# Substitutions in a nanobody against the putative monooxygenase ydhR

The target was the putative monooxygenase ydhR from Pseudonocardia.

Target sequence: MAAMQTFVITFRLHDMTDDGYRALRDELAPAFAELPGLLATVWLADAATGTFGGVHLFTDTGAADAFAESRLFRTVVLCPHLADLRVQRFTVDETTTRRTQPGIRIVPTGAITLWPTAGTRSG

Starting nanobody, numbered sequentially like the target: EVQLVESGGGLVQPGGSLRLSCVGSGRTFSISNMGWYRQAPGQEPEFLARITLLERIDYADSVKGRFTISRDLAKSTVYLQMDYLKPEDTAVYYCNARILATGTDAWGQGTQVTVSS

Modelled complex:
């Protein structure tokens, strides 16, 4: 059974400027985008706790396994500037996920859709 | 405070080989883009090779096929293997790190390579 998988990766920053973290994201993002079987990536920020991360959705266990063995993954988990790193992997409950997927496209302001729209976000 | 120290330069005959090393200190070495440059007397500095954080590699046309850049993260070291050396390769060779964590550059002191009979 080829079930969708997701990784939840969180961390805090250590000895890294805000511009440094932006530069790191700019370096990593294209590499994530090129991953075979990556369906979506949501990048996380919580300024109150200084916690950051990403949620990375993969089409099946094979794609998730390949990511876990990748140079990209090793770069993230071994990075000395990503403190308190936590990696969790989940099998996606596809039935419930599909039932909660928005059936609407989204207002351009303040709404976030799963796939690319300019200027859309949710409050 | 990344510091870079080059070594491995020297005198070599045309057609010979040298391997340059650049040892970085500090944890930021693993999150840097690394490169090699050279400067011959009376010439402008020349880009030679770059290896990114994720090990994407880029070479100048003048050295493609003869020079190979690599890195060993465990040893905090970047290498430049130089083969089929020509007298025109005579220069001071510099290692560079673009340190992503701070948005700054670090440079080594340079190592002399002389290709001569």
């Amino acid at each position: 059974m080829a079930a969708m998988q997701t990784f939840v990766i969180t961390f805090r920053l250590h000895d890294m400027t805000d511009d440094g973290y932006r530069a790191l994201r700019d370096e990593l993002a294209p590499a994530f985008a090129e991953l075979p079987g990556l369906l979506a990536t949501v990048w996380l920020a919580d300024a109150a706790t200084g916690t950051f991360g990403g949620v990375h959705l993969f089409t099946d266990t094979g794609a998730a396994d390949a990511f876990a063995e990748s140079r990209l993954f090793r770069t993230v988990v071994l990075c000395p500037h990503l403190a308190d790193l936590r990696v969790q992997r989940f099998t996606v409950d596809e039935t419930t996920t599909r039932r909660t997927q928005p059936g609407i496209r989204i207002v351009p302001t303040g709404a976030i859709t799963l796939w690319p729209t300019a200027g859309t976000r949710s409050g | 405070e990344v510091q870079l120290v080059e070594s491995g330069g020297g005198l070599v005959q045309p057609g010979g080989s040298l391997r340059l090393s650049c040892v970085g200190s500090g944890r930021t070495f693993s999150i840097s883009n690394m490169g090699w440059y050279r400067q011959a007397p009376g010439q402008e500095p020349e880009f030679l090779a770059r290896i990114t954080l994720l090990e994407r590699i880029d070479y100048a046309d003048s050295v493609k096929g003869r020079f190979t850049i690599s890195r060993d993260l465990a040893k905090s070291t970047v290498y430049l293997q130089m083969d089929y050396l020509k007298p025109e390769d005579t220069a001071v060779y510099y290692c560079n790190a673009r340190i992503l964590a701070t948005g700054t550059d670090a440079w080594g002191q340079g190592t002399q390579v002389t290709v001569s009979s």

All structures and outcomes here came from computation, and none was measured in an experiment.

## I31S/N33I

We began in the nanobody's CDR1, where I31 rested against the target's H81 and N33 grazed its E27. With I31S/N33I, the candidate was a poorer predicted binder than the starting design, which remained the parent. Its position on the target was uncertain. Shrinking I31 may have cost hydrophobic contact, while isoleucine at 33 could offer no side-chain hydrogen bond to an acid.

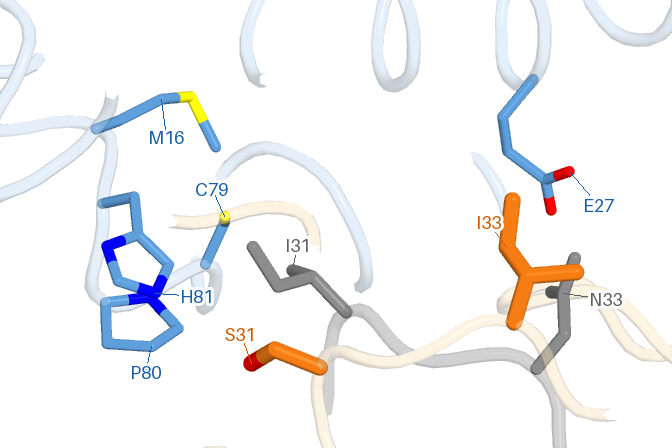
I31S/N33I near target E27, C79, P80 and H81, with old side chains in gray, new ones in orange and target residues in blue. These views use one predicted model apiece and draw its polar contacts as dashes; only those that persist from model to model count as bonds in the text.

## T52N/L54P

In CDR2, T52 brushed the target's E27, while L54 nestled against its helical residues L28, L72 and T75. Substituting both gave a poorer predicted binder, with no reliable placement. Proline has less reach than leucine and constrains the backbone, so it may have suited this largely hydrophobic patch badly.

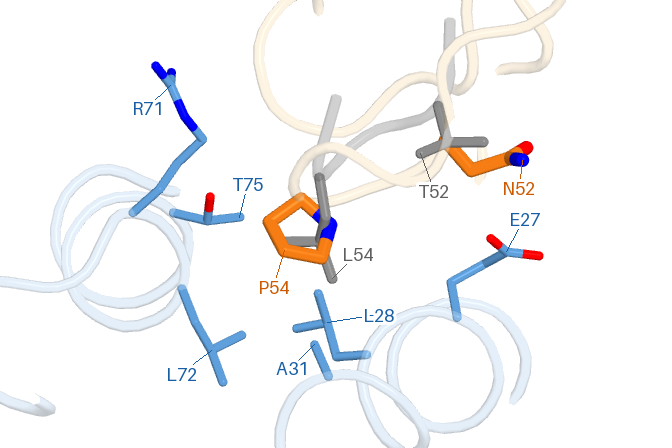
T52N/L54P near target E27, L28, L72 and T75.

## L53R/R56Q

Staying in CDR2, this candidate replaced L53, which lay against target E27 and T75, and R56, which formed a salt bridge with target E34. It was a poorer predicted binder than the parent. No dependable pose emerged, but glutamine lacks the charge for that bridge, and arginine may have been an awkward replacement for a packed leucine.

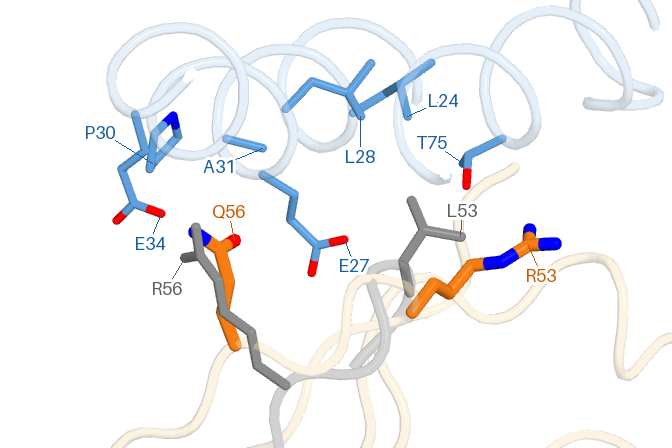
L53R/R56Q near target E27, E34 and T75.

## L54F/T102A

Here L54, the contact with target L28, L72 and T75, became phenylalanine. In CDR3, T102, which skimmed target T17 and G20, became alanine. Predicted binding was about unchanged, and the parent stayed. The pose was uncertain, so we could only infer that a larger hydrophobic residue might be tolerated at 54.

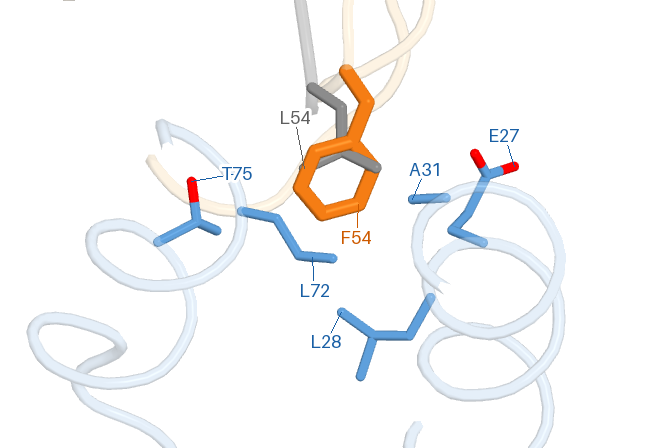
L54F near target L28, L72 and T75.

## S30K/L54G

Next, a substitution at CDR1's S30, just touching target P80, accompanied removal of the L54 side chain from target L28, L72 and T75. The result was a poorer predicted binder that could not be placed with confidence. Glycine presumably left the hydrophobic patch uncovered, although the lysine may also have contributed.

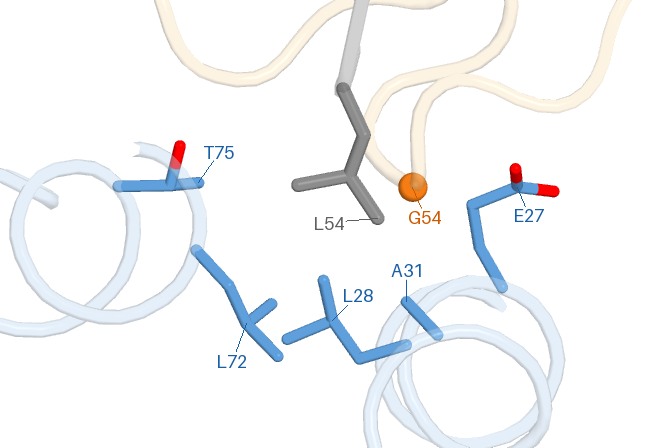
L54G near target L28, L72 and T75.

## T52I/R56L

What about making CDR2 more hydrophobic? In the parent, T52 lightly touched target E27 and R56 paired with target E34. This candidate, too, was a poorer predicted binder, and its pose was unresolved. Neither new side chain could complement a carboxylate, and losing the salt bridge was a plausible cost.

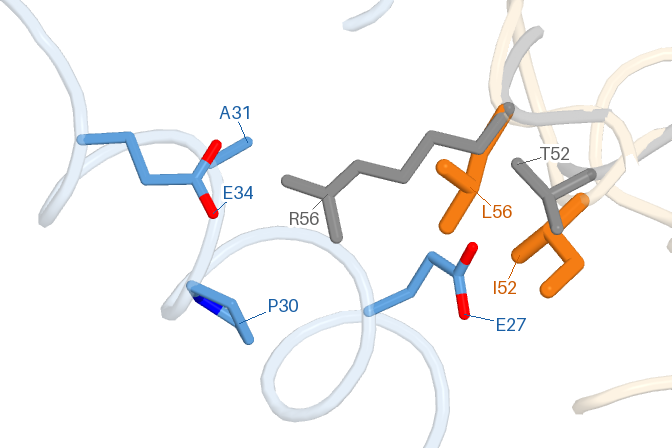
T52I/R56L near target E27 and E34, with the variant laid onto the earlier design's pose.

## L53R/L54D

These substitutions put charges in place of CDR2's adjacent leucines: L53, against target E27 and T75, and L54, against target L28, L72 and T75. They produced a poorer predicted binder. There was no trustworthy pose to inspect, but burying charges among hydrophobic residues is generally costly because they must give up their water.

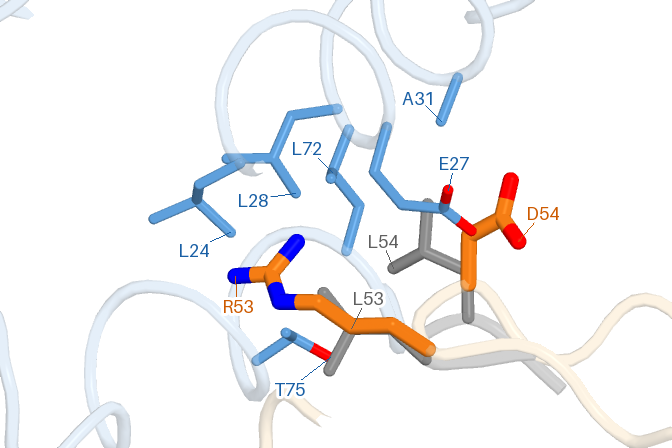
L53R/L54D near target E27, L28, L72 and T75, with the variant laid onto the earlier design's pose.

## T28A/L53T

The nanobody's T28, in CDR1, made glancing contact with target H81, while L53 leaned on target E27 and T75. Shortening both yielded a poorer predicted binder with no settled pose. Threonine, like arginine before it, may have failed to reproduce leucine's nonpolar fit at 53, though neither was tried alone.

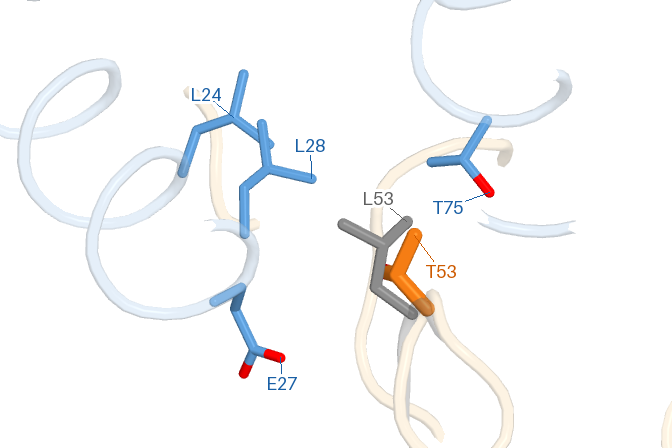
L53T near target L24, E27, L28 and T75.

## T52R/L100I

This candidate changed T52, at the fringe of target E27, and CDR3's L100, which only grazed target G20, A23 and E27. It was a better predicted binder and became the parent. R52 now formed a salt bridge with E27, and I100 settled against target A23 and L24.

Arginine brought a complementary charge that asparagine and isoleucine had lacked at 52. At 100, branching closer to the backbone seemed to suit the helix surface. Either substitution, or both, could have supplied the gain.

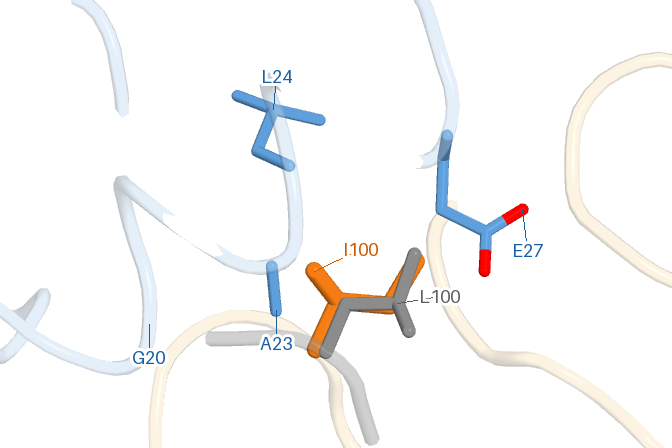
L100I near target G20, A23, L24 and E27.

## T102Y/G103N

Further along CDR3, T102 only skimmed the target's loop residues D15 and T17, and G103 had no consistent contact. With T102Y/G103N we had a far better predicted binder, and both substitutions were carried forward.

Y102 hydrogen-bonded to D15 and lay against D15 and T17. N103 hydrogen-bonded to target D19 and fitted against D19 and A23. Both side chains can donate hydrogen bonds while adding contact surface, which probably suited this acidic stretch. The gain came even though the nanobody's T28 lost contact with target H81 and its E55 lost a salt bridge to target R71.

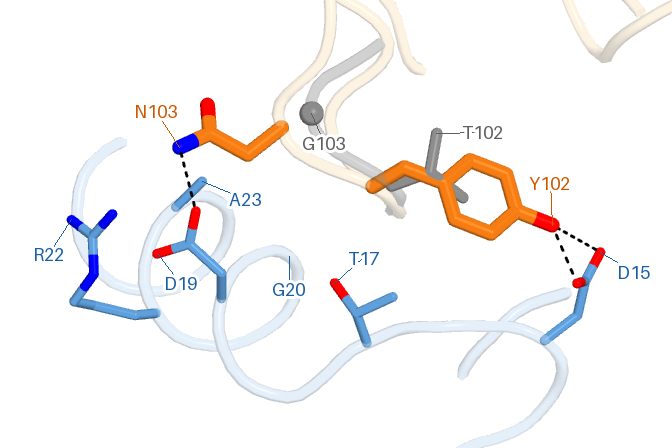
T102Y/G103N near target D15, T17, D19 and A23.

## T28G/A101P

By now the nanobody's T28 had no stable contact. A101, in CDR3, sat against target M16 and H81 and used its backbone to hydrogen-bond with target T17. Changing them to glycine and proline gave a better predicted binder, our new parent.

P101 kept alanine's contacts, and G28 just reached H81. Elsewhere, L54 gained contact with target L28 and I100 with target E27, while Y102 no longer rested on T17. Proline may have steadied CDR3 in a suitable shape, but the contacts did not clearly explain the gain or separate the substitutions.

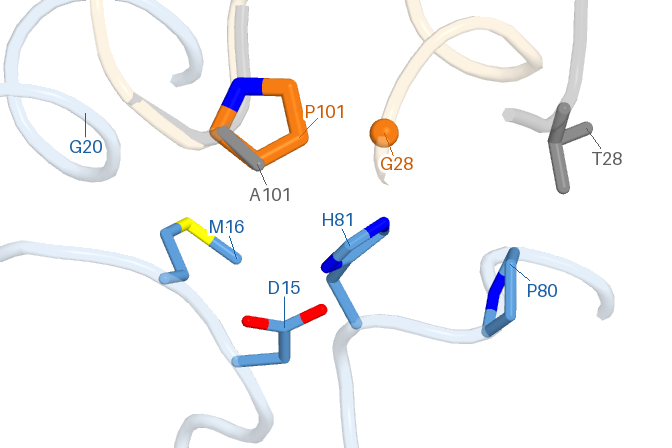
T28G/A101P near target M16, P80 and H81.

## N33G/L54S

In this parent, N33 hydrogen-bonded to target E27, and L54 covered target L28, L72 and T75. The candidate with both shortened was a poorer predicted binder. G33 made no lasting contact, and S54 only brushed target E27 and A31. The salt bridge from E55 to target R71 returned, apparently too little to offset the lost hydrogen bond and hydrophobic packing.

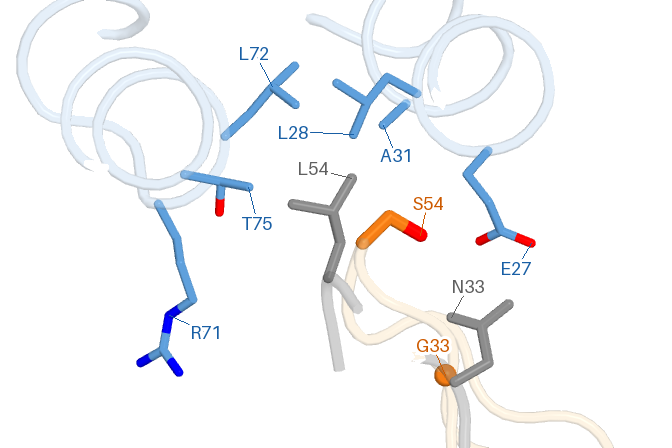
N33G/L54S near target E27, L28, A31, L72 and T75.

## G28N/L54D

Here asparagine replaced the nanobody's G28, at the edge of target H81, and aspartate replaced L54, against target L28, L72 and T75. This was a far poorer predicted binder, with no credible pose. A likely cause was the negative charge brought to a hydrophobic patch close to the target's own E27, though G28N could have shared the cost.

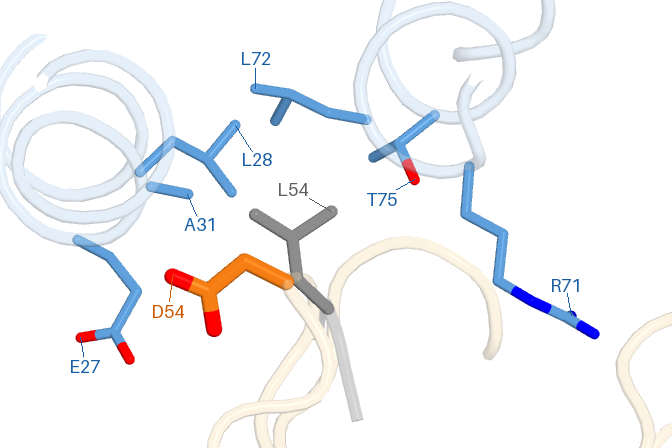
L54D near target E27, L28, L72 and T75.

## S30Y/I100M

The parent's S30 lightly touched target P80, and I100 fitted against target A23, L24 and E27. Replacing them made a poorer predicted binder. Y30 leaned on P80, but the nanobody's I31 lost that contact, and M100 retained only A23 and L24. I31 gained contact with L24, and R52 and L53 gained packing against E27. Flexible methionine may have fitted the helix less well, but these mixed changes left the cause unclear.

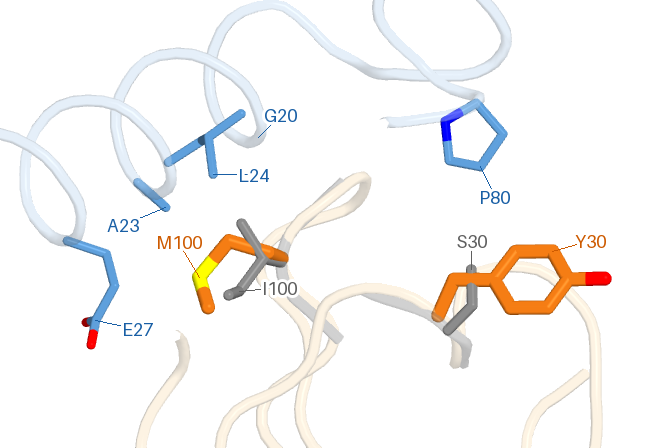
S30Y/I100M near target A23, L24, E27 and P80.

## N33F/N103R

Both of these asparagines made hydrogen bonds: N33 to target E27, and N103 to target D19, while also lying against D19 and A23. The candidate came out a far poorer predicted binder. F33 still touched E27, and R103 touched D19, G20 and A23, but both hydrogen bonds were gone, and arginine formed no salt bridge.

L53 gained contact with E27 but lost target T75, while I31 lost target P80 and L54 lost target L28. The bulkier side chains may have shifted the whole interface.

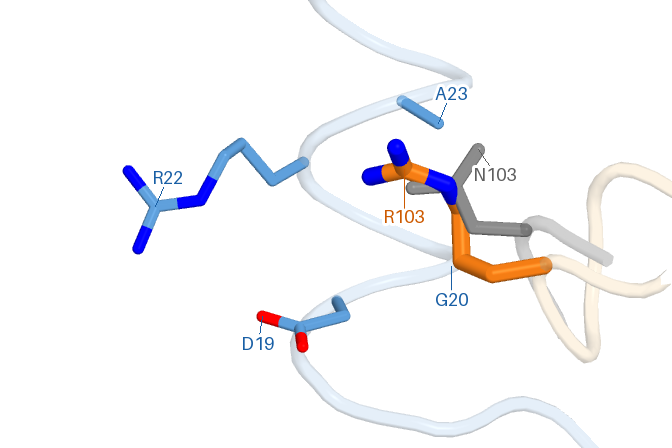
N103R near target D19, G20, R22 and A23.

## G28N/I100V

This pair altered the nanobody's G28, which grazed target H81, and I100, which lay along target A23, L24 and E27. It gave a poorer predicted binder. N28 gained a hydrogen bond to H81, but V100 did not reach E27, and I31 lost target P80. The lost packing may have outweighed the new bond. The milder decline than with G28N/L54D also pointed toward the aspartate in that earlier candidate.

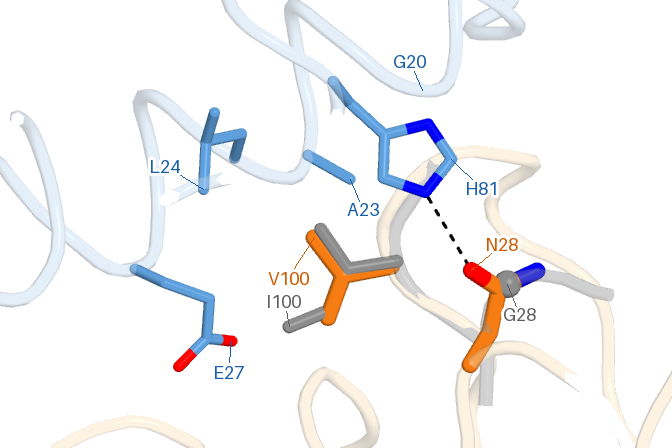
G28N/I100V near target A23, L24, E27 and H81.

## N33T/Y102T

Threonine here replaced both N33, hydrogen-bonded to target E27, and Y102, which rested on and hydrogen-bonded to target D15. The candidate was a poorer predicted binder, so the parent stayed. T33 only skimmed E27, and T102 only brushed target T17 and G20. Again L53 gained E27 but lost target T75, I31 lost target P80, and L54 lost target L28. Threonine has a hydroxyl, but it was probably too short to reach either acid.

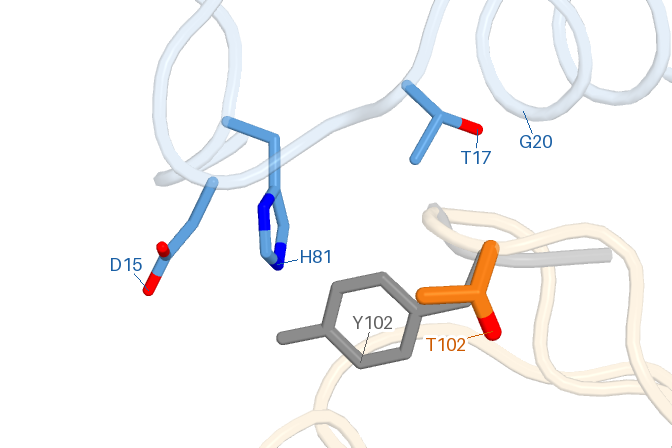
Y102T near target D15, T17 and G20.

## T28G/T52R/L100I/A101P/T102Y/G103N

The best design overall carried these substitutions. It was a far better predicted binder than the starting nanobody, and its interface was modelled with confidence.

Final sequence: EVQLVESGGGLVQPGGSLRLSCVGSGRGFSISNMGWYRQAPGQEPEFLARIRLLERIDYADSVKGRFTISRDLAKSTVYLQMDYLKPEDTAVYYCNARIIPYNTDAWGQGTQVTVSS

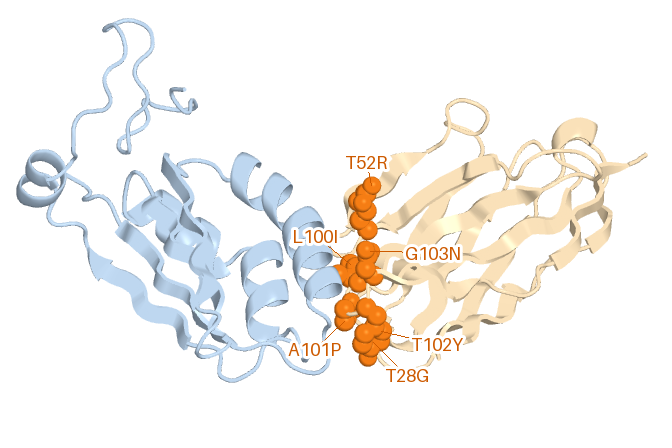
The whole final complex, with the target in pale blue, the binder in pale orange and side chains that differ from the start as orange spheres.

So what did this target want? Substitutions always came in pairs, so the lessons for single positions were inferences.

First, the predictions favored partners for the target's acids. Nanobody R27, R52 and R56 formed salt bridges with target D15, E27 and E34, respectively. Nanobody N33, Y102 and N103 hydrogen-bonded to target E27, D15 and D19.

Second, they favored well-fitted hydrophobic side chains: nanobody L53 against target T75, L54 against L28, L72 and T75, I100 against A23, L24 and E27, and I31 against C79, P80 and H81. Nanobody P101 lay against target M16 and H81 while preserving backbone hydrogen bonds to T17.

They argued against small, polar or charged replacements for the CDR2 leucines, especially aspartate at 54, and against removing the charge at 56. Methionine or valine at 100, and replacements that broke the hydrogen bonds at 33, 102 or 103, also appeared only in poorer predicted binders. What the predictions favored was hydrogen-bond donors of the right length at the target's acids, with the hydrophobic packing around them left intact.